# Nanobody variants against a PRD domain-containing protein from Bacillales

Target sequence, possibly one domain of the protein: MEGKVQELYRKSENYELCVEVMQFTENLLRQEHIQTTDAQKLSLLSHLSAMVYRSTHKERIEPIDKHLFQEVSKQSIEMAEKVCNRLTDLHEDEKYLLSIHFETAKMKD

Starting nanobody (VHH) sequence: EVQLVESGGGLVQPGGSLRLSCAASGFTISDYLMSWVRQAPGKGLEWIGTIDLAGLKLYNPSLKSLVTISRDNSKNTLYLQMNSLRAEDTATYYCAAALGEPLLGPPFPDAYWGQGTTVTVSS

Backbone model:
Amino acid sequence: MEGKVQELYRKSENYELCVEVMQFTENLLRQEHIQTTDAQKLSLLSHLSAMVYRSTHKERIEPIDKHLFQEVSKQSIEMAEKVCNRLTDLHEDEKYLLSIHFETAKMKD
Amino acid sequence: EVQLVESGGGLVQPGGSLRLSCAASGFTISDYLMSWVRQAPGKGLEWIGTIDLAGLKLYNPSLKSLVTISRDNSKNTLYLQMNSLRAEDTATYYCAAALGEPLLGPPFPDAYWGQGTTVTVSS
């Protein structure tokens, strides 16, 4: 776990920003009363690391088919938007991809 | 060392059903976002659905009524049940594992892909 976490922070190629964004995201989850497992946190960090990389290198994703996310809650998309707004040079569709992590974390399964 | 092996493809008549399997080794599938993706001849990749670490299933809305994703963590195996198959469902079907980003096509930086299994729907 800890070794993989450090690897993911380094892979973002902006270690301090990635730590800051992860902390912001964890605080947001706490504010929304959403608990996550360690595995879910690692999965989330993996995604955030890639977003920081794309922001740092100005490597935008391709536009996505937003129809795929029509059943994702507004809460999850709005949380994702807040996280994306901590970074620059991201495609506006990044929030839809990230929202999956918040949507799944809200659910008991 | 890490491997995903799809199986269960073949020839099926329109209206038929198939269950595809994806056996994983070298990692634990419940720690990853596991997806099914297909590619029809001459077409791009089409996402079918994803099952997350907690078991939430997200599907391509166009396919949602035709498919069911499941996993058996004790066998480290992912499944795709397909029903009411049509000729347009003819494709190579792939399973993929991503730690954090399930919907971006290959190559993902942290994604593993299987070799695919071919489904042909023909009368």

The site is largely helical. It includes a mostly polar stretch of the target (Ser43, Ser46, His47 and Arg54), a helix bearing Leu97, Ile100, His101 and Thr104, and a loop with hydrophobic Ile61, Ile64 and Pro63. Target Lys11 and Glu71 add charges.

Every structure and every effect on binding described here comes from computation, with designs compared by an interface score and nothing measured. Each trial mutates the template, the best design so far. Both chains are numbered sequentially, without an antibody numbering scheme.

## Leu33 to Gly and Gly100 to Glu

Mutating Leu33 to Gly in CDR1 and Gly100 to Glu in CDR3 sharply decreases predicted affinity. In the template, the Gly100 backbone hydrogen-bonds to target His47 and His101, while Leu33 only grazes target Ser43 and His101. Neither replacement holds a steady contact, and the nanobody adopts a different pose. The lost hydrogen bonds are a plausible cause, but the two mutations cannot be separated here.

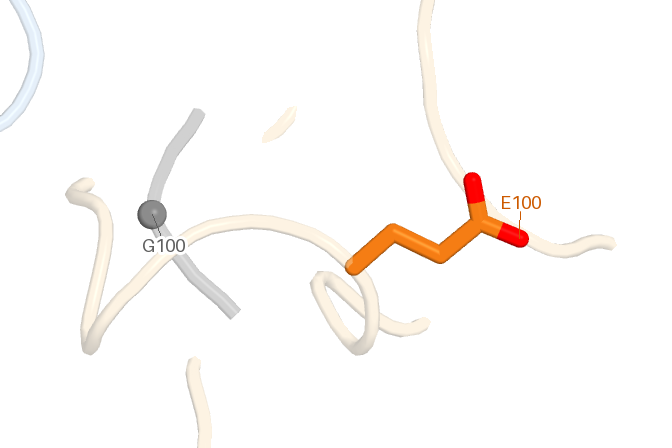
Gly100 to Glu, with the old binder laid onto the new pose, the old residue gray and the new one orange; target residues, blue in close-ups, are too distant to be drawn. Throughout, dashed lines are the polar contacts of just the one model drawn; the text follows the consensus of the predictions, so the two can differ.

## Gly100 to Ala

Gly100 to Ala alone is far inferior by the score. Alanine rests against target Ser46 and His47, but the backbone hydrogen bonds to both histidines disappear, and framework Pro61 loses target Gln70. Even a methyl group seems enough to keep the backbone from its partners.

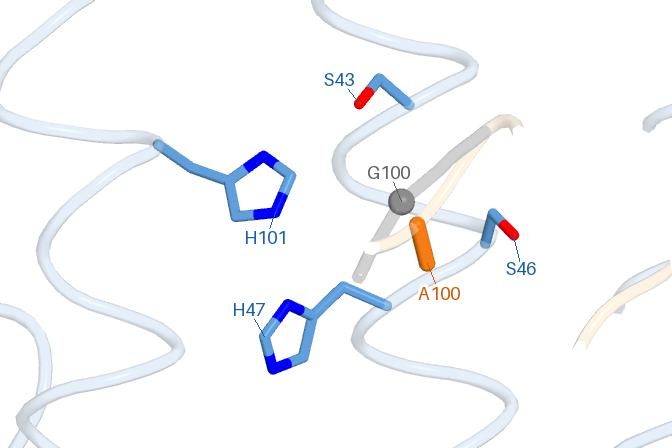
Gly100 to Ala, with target Ser43, Ser46, His47 and His101.

## Gly100 to His

With Gly100 to His, predicted affinity decreases. Histidine replaces the backbone bonds with a hydrogen bond to target Ser46 and packing against Ser46, His47 and Ala50. The pose shifts, and binder Leu56, Asn60 and Pro61 each give up a contact. The new interactions may offer partial compensation, which would explain why histidine costs less than the smaller alanine.

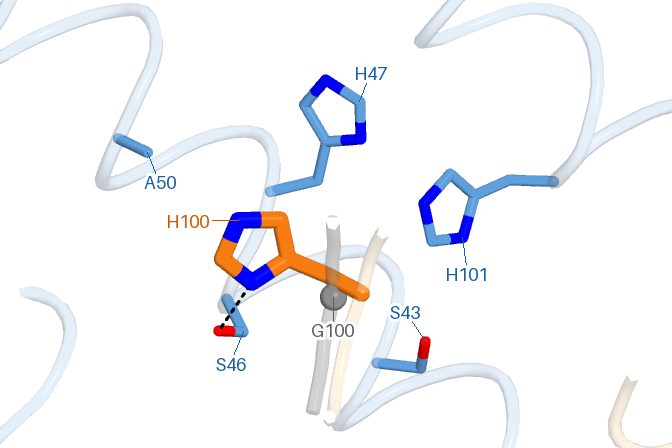
Gly100 to His, beside target Ser46, His47, Ala50 and His101.

## Gly105 to Leu and Pro106 to Gly

The CDR3 pair Gly105 to Leu and Pro106 to Gly is superior by the score and replaces the starting design as the template. Neither original residue has a steady contact. Leu105 now reaches a hydrophobic patch of target Ile61, Ile64 and Leu97, while Gly106 stays unengaged. The pose shifts at the expense of some framework contacts, including the salt bridge from binder Lys64 to target Glu71. The gain could reflect the new packing or a loop freed from proline's constraint.

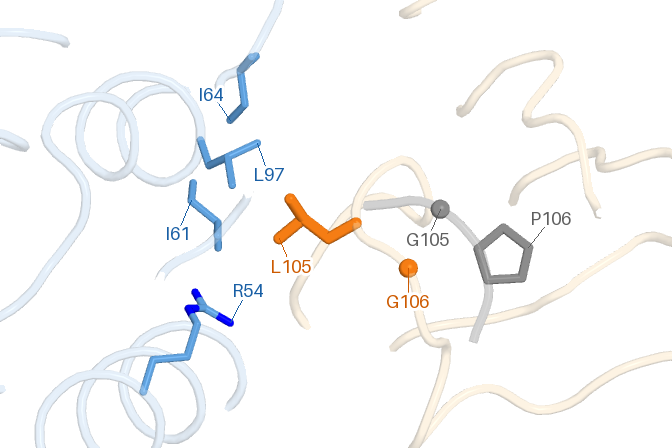
Gly105 to Leu and Pro106 to Gly, with target Arg54, Ile61, Ile64 and Leu97.

## Asp110 to Asn

Changing Asp110 to Asn in CDR3 decreases predicted affinity. The salt bridge to target Lys11 becomes a hydrogen bond. Since the two side chains are nearly the same size, the negative charge is probably what matters, and the template keeps aspartate.

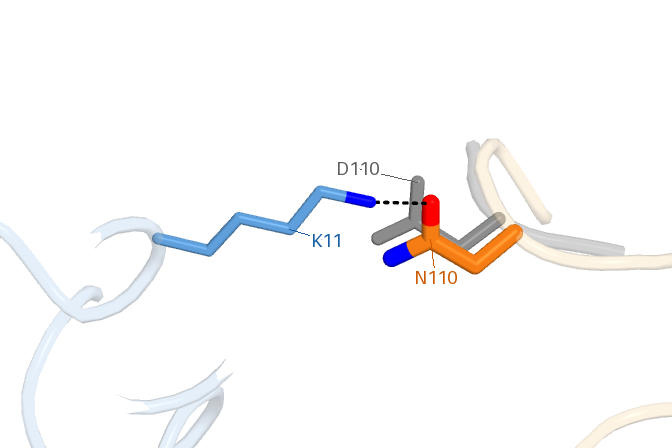
Asp110 to Asn, next to target Lys11.

## Leu99 to Ile and Leu104 to Asn

Together, Leu99 to Ile and Leu104 to Asn in CDR3 are far inferior by the score. Isoleucine preserves the packing against target Leu42 and Ser46 and the backbone hydrogen bond to Ser43. Polar Asn104 loses leucine's hold on target Ile64 and Leu97, and neighbouring Leu105 parts from target Ile61. This points toward lost hydrophobic packing, although a cost from isoleucine cannot be excluded.

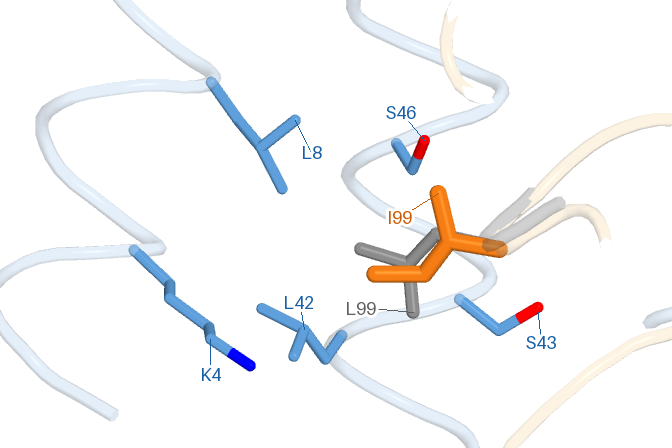
Leu99 to Ile, with target Lys4, Leu8, Leu42, Ser43 and Ser46.

## Leu33 to Phe and Leu105 to Gly

Leu33 to Phe with Leu105 to Gly leaves predicted affinity about the same, and the template stands. The larger Phe33 reaches target Ile100 and His101, and binder Pro102 also gains contact with that isoleucine. Gly105 gives up the hydrophobic patch, only brushing target Ile61. A gain may offset a loss, or neither mutation may matter much.

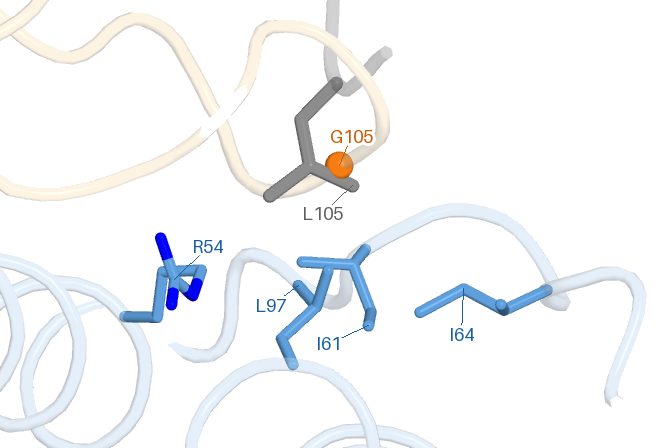
Leu105 to Gly, with target Arg54, Ile61, Ile64 and Leu97.

## Asp31 to Asn and Phe108 to Val

Combining Asp31 to Asn in CDR1 with Phe108 to Val in CDR3 increases predicted affinity, and both enter the template. Binder residue 31 lies against target Ala39 in either form, and residue 108 has no steady contact before or after. Binder Leu105 loses target Leu97. These contacts do not explain the improvement.

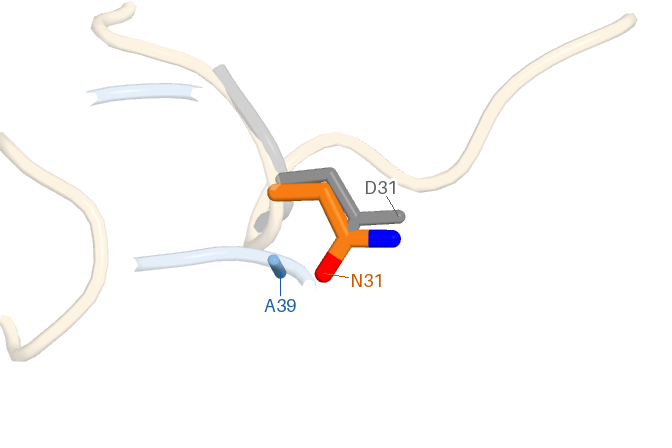
Asp31 to Asn, beside target Ala39.

## Leu105 to Gly

On its own, Leu105 to Gly is about level with the template by the score and is not adopted. Packing against target Ile61 and Ile64 gives way to a hydrogen bond between the backbones of Gly105 and target Glu62. Binder Leu104 picks up target Ile64, while binder Ala54 loses target Met107. The leucine at 105 thus appears dispensable, so it cannot be assumed to explain the earlier gain made alongside Pro106 to Gly.

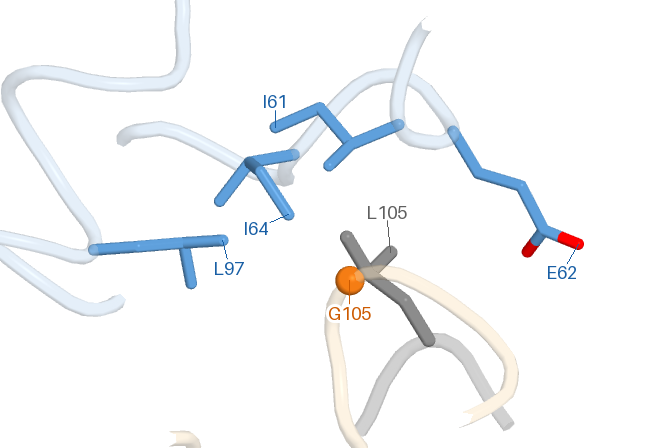
Leu105 to Gly, with target Ile61, Glu62, Ile64 and Leu97.

## Leu33 to His and Leu104 to Phe

The variant with Leu33 to His and Leu104 to Phe is inferior by the score. His33 hydrogen-bonds to target Ser43, and Phe104 keeps target Leu97 while adding Phe69. However, binder Glu101 now sits near the like-charged target Glu94, and binder Ala54 loses target Met107. Repulsion may outweigh the added contacts, though neither mutation can be blamed individually.

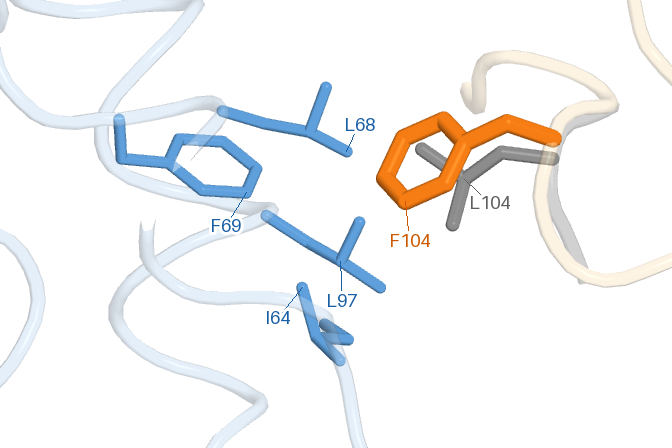
Leu104 to Phe, among target Ile64, Leu68, Phe69 and Leu97.

## Asp52 to Tyr and Gly100 to His

When Asp52 to Tyr in CDR2 accompanies Gly100 to His, predicted affinity decreases. Tyrosine lies against target Ile100 and Thr104 but lacks aspartate's hydrogen bond to the threonine. His100 again trades glycine's backbone bonds for contacts with target Ser46, His47 and Ala50. Binder Glu101 also loses its packing against target His47 and its salt bridge to Arg54. Extra packing seems a poor substitute for these polar interactions.

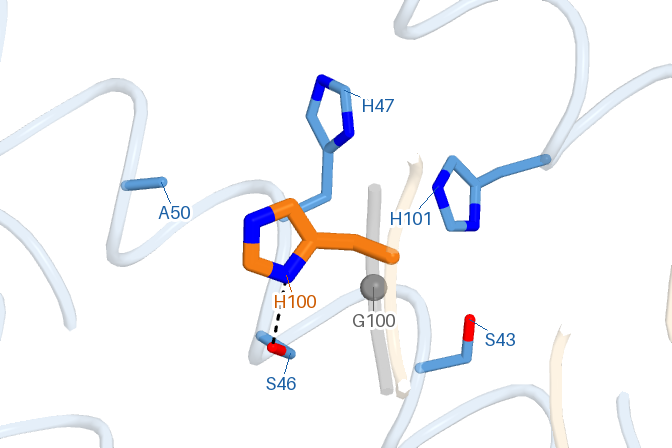
Gly100 to His, with target Ser43, Ser46, His47, Ala50 and His101.

## Leu99 to Tyr

Leu99 to Tyr brings a large decrease in predicted affinity. The backbone hydrogen bond to target Ser43 survives, but the side chain leaves target Leu42, Ser43 and Ser46 and meets Lys4 instead. The aromatic ring is probably too bulky for the spot that leucine fills along the helix.

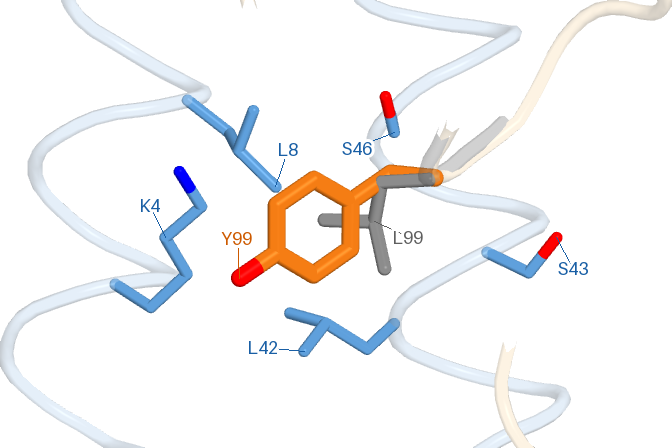
Leu99 to Tyr, with target Lys4, Leu8, Leu42, Ser43 and Ser46.

## Leu53 to Asn

In CDR2, Leu53 to Asn is far inferior by the score. Leucine sits against target Ala39, Gln40 and Ser43, whereas asparagine only skims them and Thr104. Binder Ala54 and Leu56 also lose target Met107 and Ile100, respectively. Although this surface is partly polar, it appears to favor a nonpolar partner that can cover its carbon atoms.

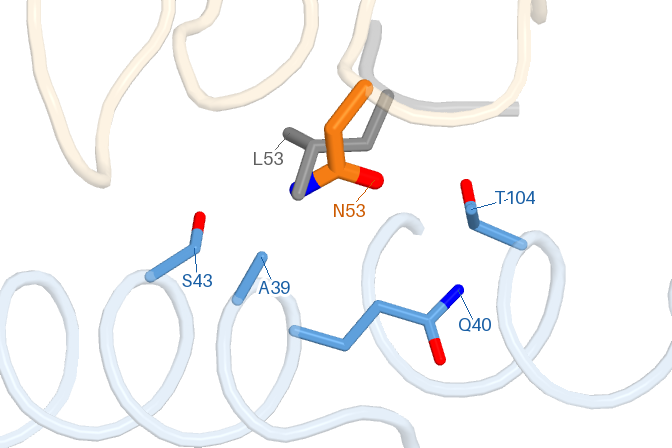
Leu53 to Asn, near target Ala39, Gln40, Ser43 and Thr104.

## Asp52 to Ser

Asp52 to Ser increases predicted affinity and joins the template. Serine keeps both the hydrogen bond and the packing with target Thr104. Binder Leu56, Glu101 and Pro102 gain contacts with target Glu103, Ala50 and Ile100, respectively, while binder Ala54 loses target Met107. A smaller, neutral hydrogen-bonding group may be cheaper to bury and let the loops settle closer.

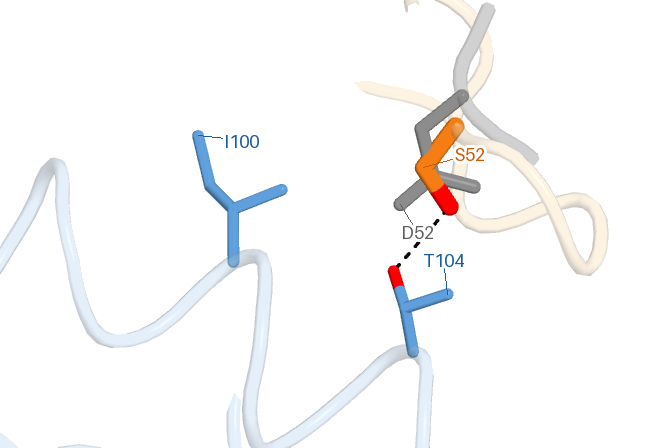
Asp52 to Ser, with target Ile100 and Thr104.

## Leu53 to His and Ala54 to Val

Pairing Leu53 to His with Ala54 to Val in CDR2 gives a design that is inferior by the score. Histidine hydrogen-bonds to target Ser43 and reaches Thr104 but loses Ala39. Valine keeps alanine's contact with target Thr104 and adds Met107. The result fits a preference for leucine at binder position 53, although valine's share is unknown.

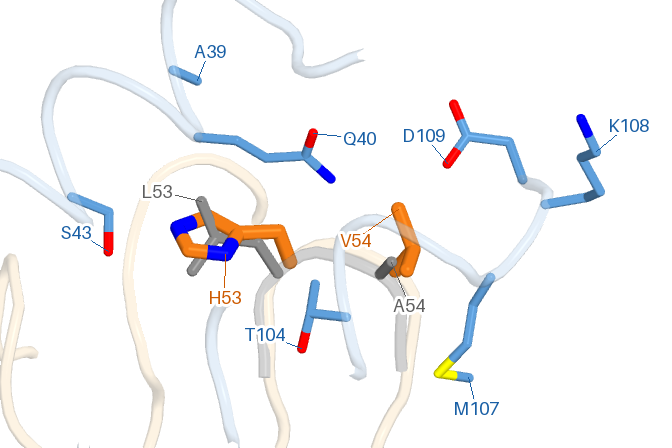
Leu53 to His and Ala54 to Val, with target Ala39, Gln40, Ser43, Thr104 and Met107.

## Asn31 to Tyr

After Asn31 to Tyr, predicted affinity is essentially unchanged, and asparagine stays. Both side chains touch target Ala39, and the larger ring finds no further partner, suggesting a tolerant position.

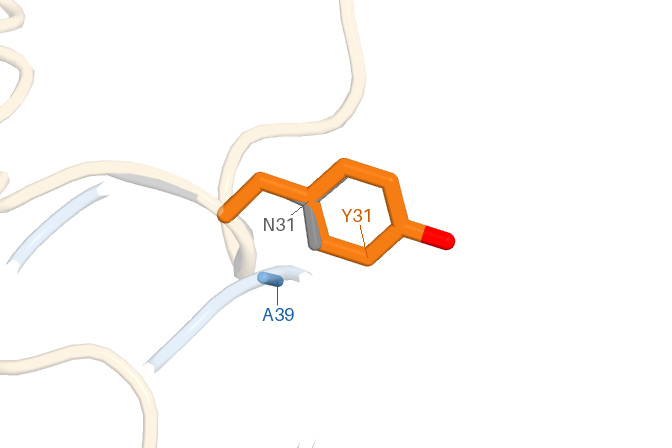
Asn31 to Tyr, beside target Ala39.

## Asp31 to Asn, Asp52 to Ser, Gly105 to Leu, Pro106 to Gly and Phe108 to Val

These mutations make up the best design of the series. It is far superior to the start by the score, and its interface is predicted with confidence.

Final sequence: EVQLVESGGGLVQPGGSLRLSCAASGFTISNYLMSWVRQAPGKGLEWIGTISLAGLKLYNPSLKSLVTISRDNSKNTLYLQMNSLRAEDTATYYCAAALGEPLLLGPVPDAYWGQGTTVTVSS

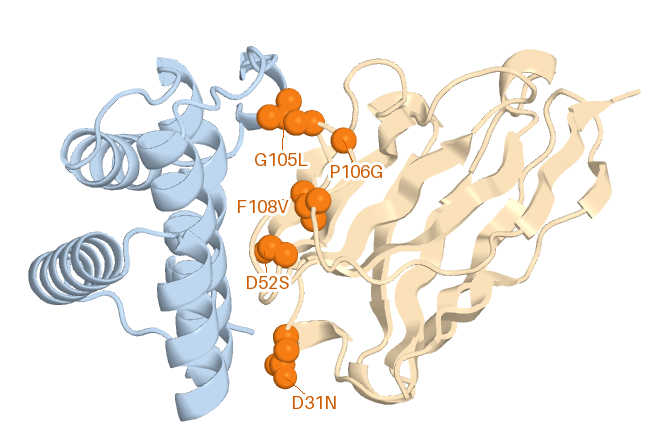
The final complex, with the target pale blue, the binder pale orange and side chains that differ from the start as orange spheres.

## What the target wants from a binder

In CDR3, the predictions favor leucine at 99 against target Leu42 and Ser46, glycine at 100 with its backbone bonded to target His47 and His101, and leucine at 104 on target Ile64 and Leu97. Binder Asp110 supplies a favored negative charge opposite target Lys11. Binder Glu101 likewise pairs with target Arg54, though no trial mutates it.

In CDR2, they favor a small, neutral hydrogen-bonding residue at 52 facing target Thr104, and leucine at 53 over target Ala39, Gln40 and Ser43. Binder positions 31 and 105 accept quite different side chains.

The predictions argue against adding a side chain at binder position 100, placing tyrosine at 99, making 53 polar or neutralizing 110. Paired mutations also suggest caution in replacing binder Leu104, or in bringing binder Glu101 close to target Glu94.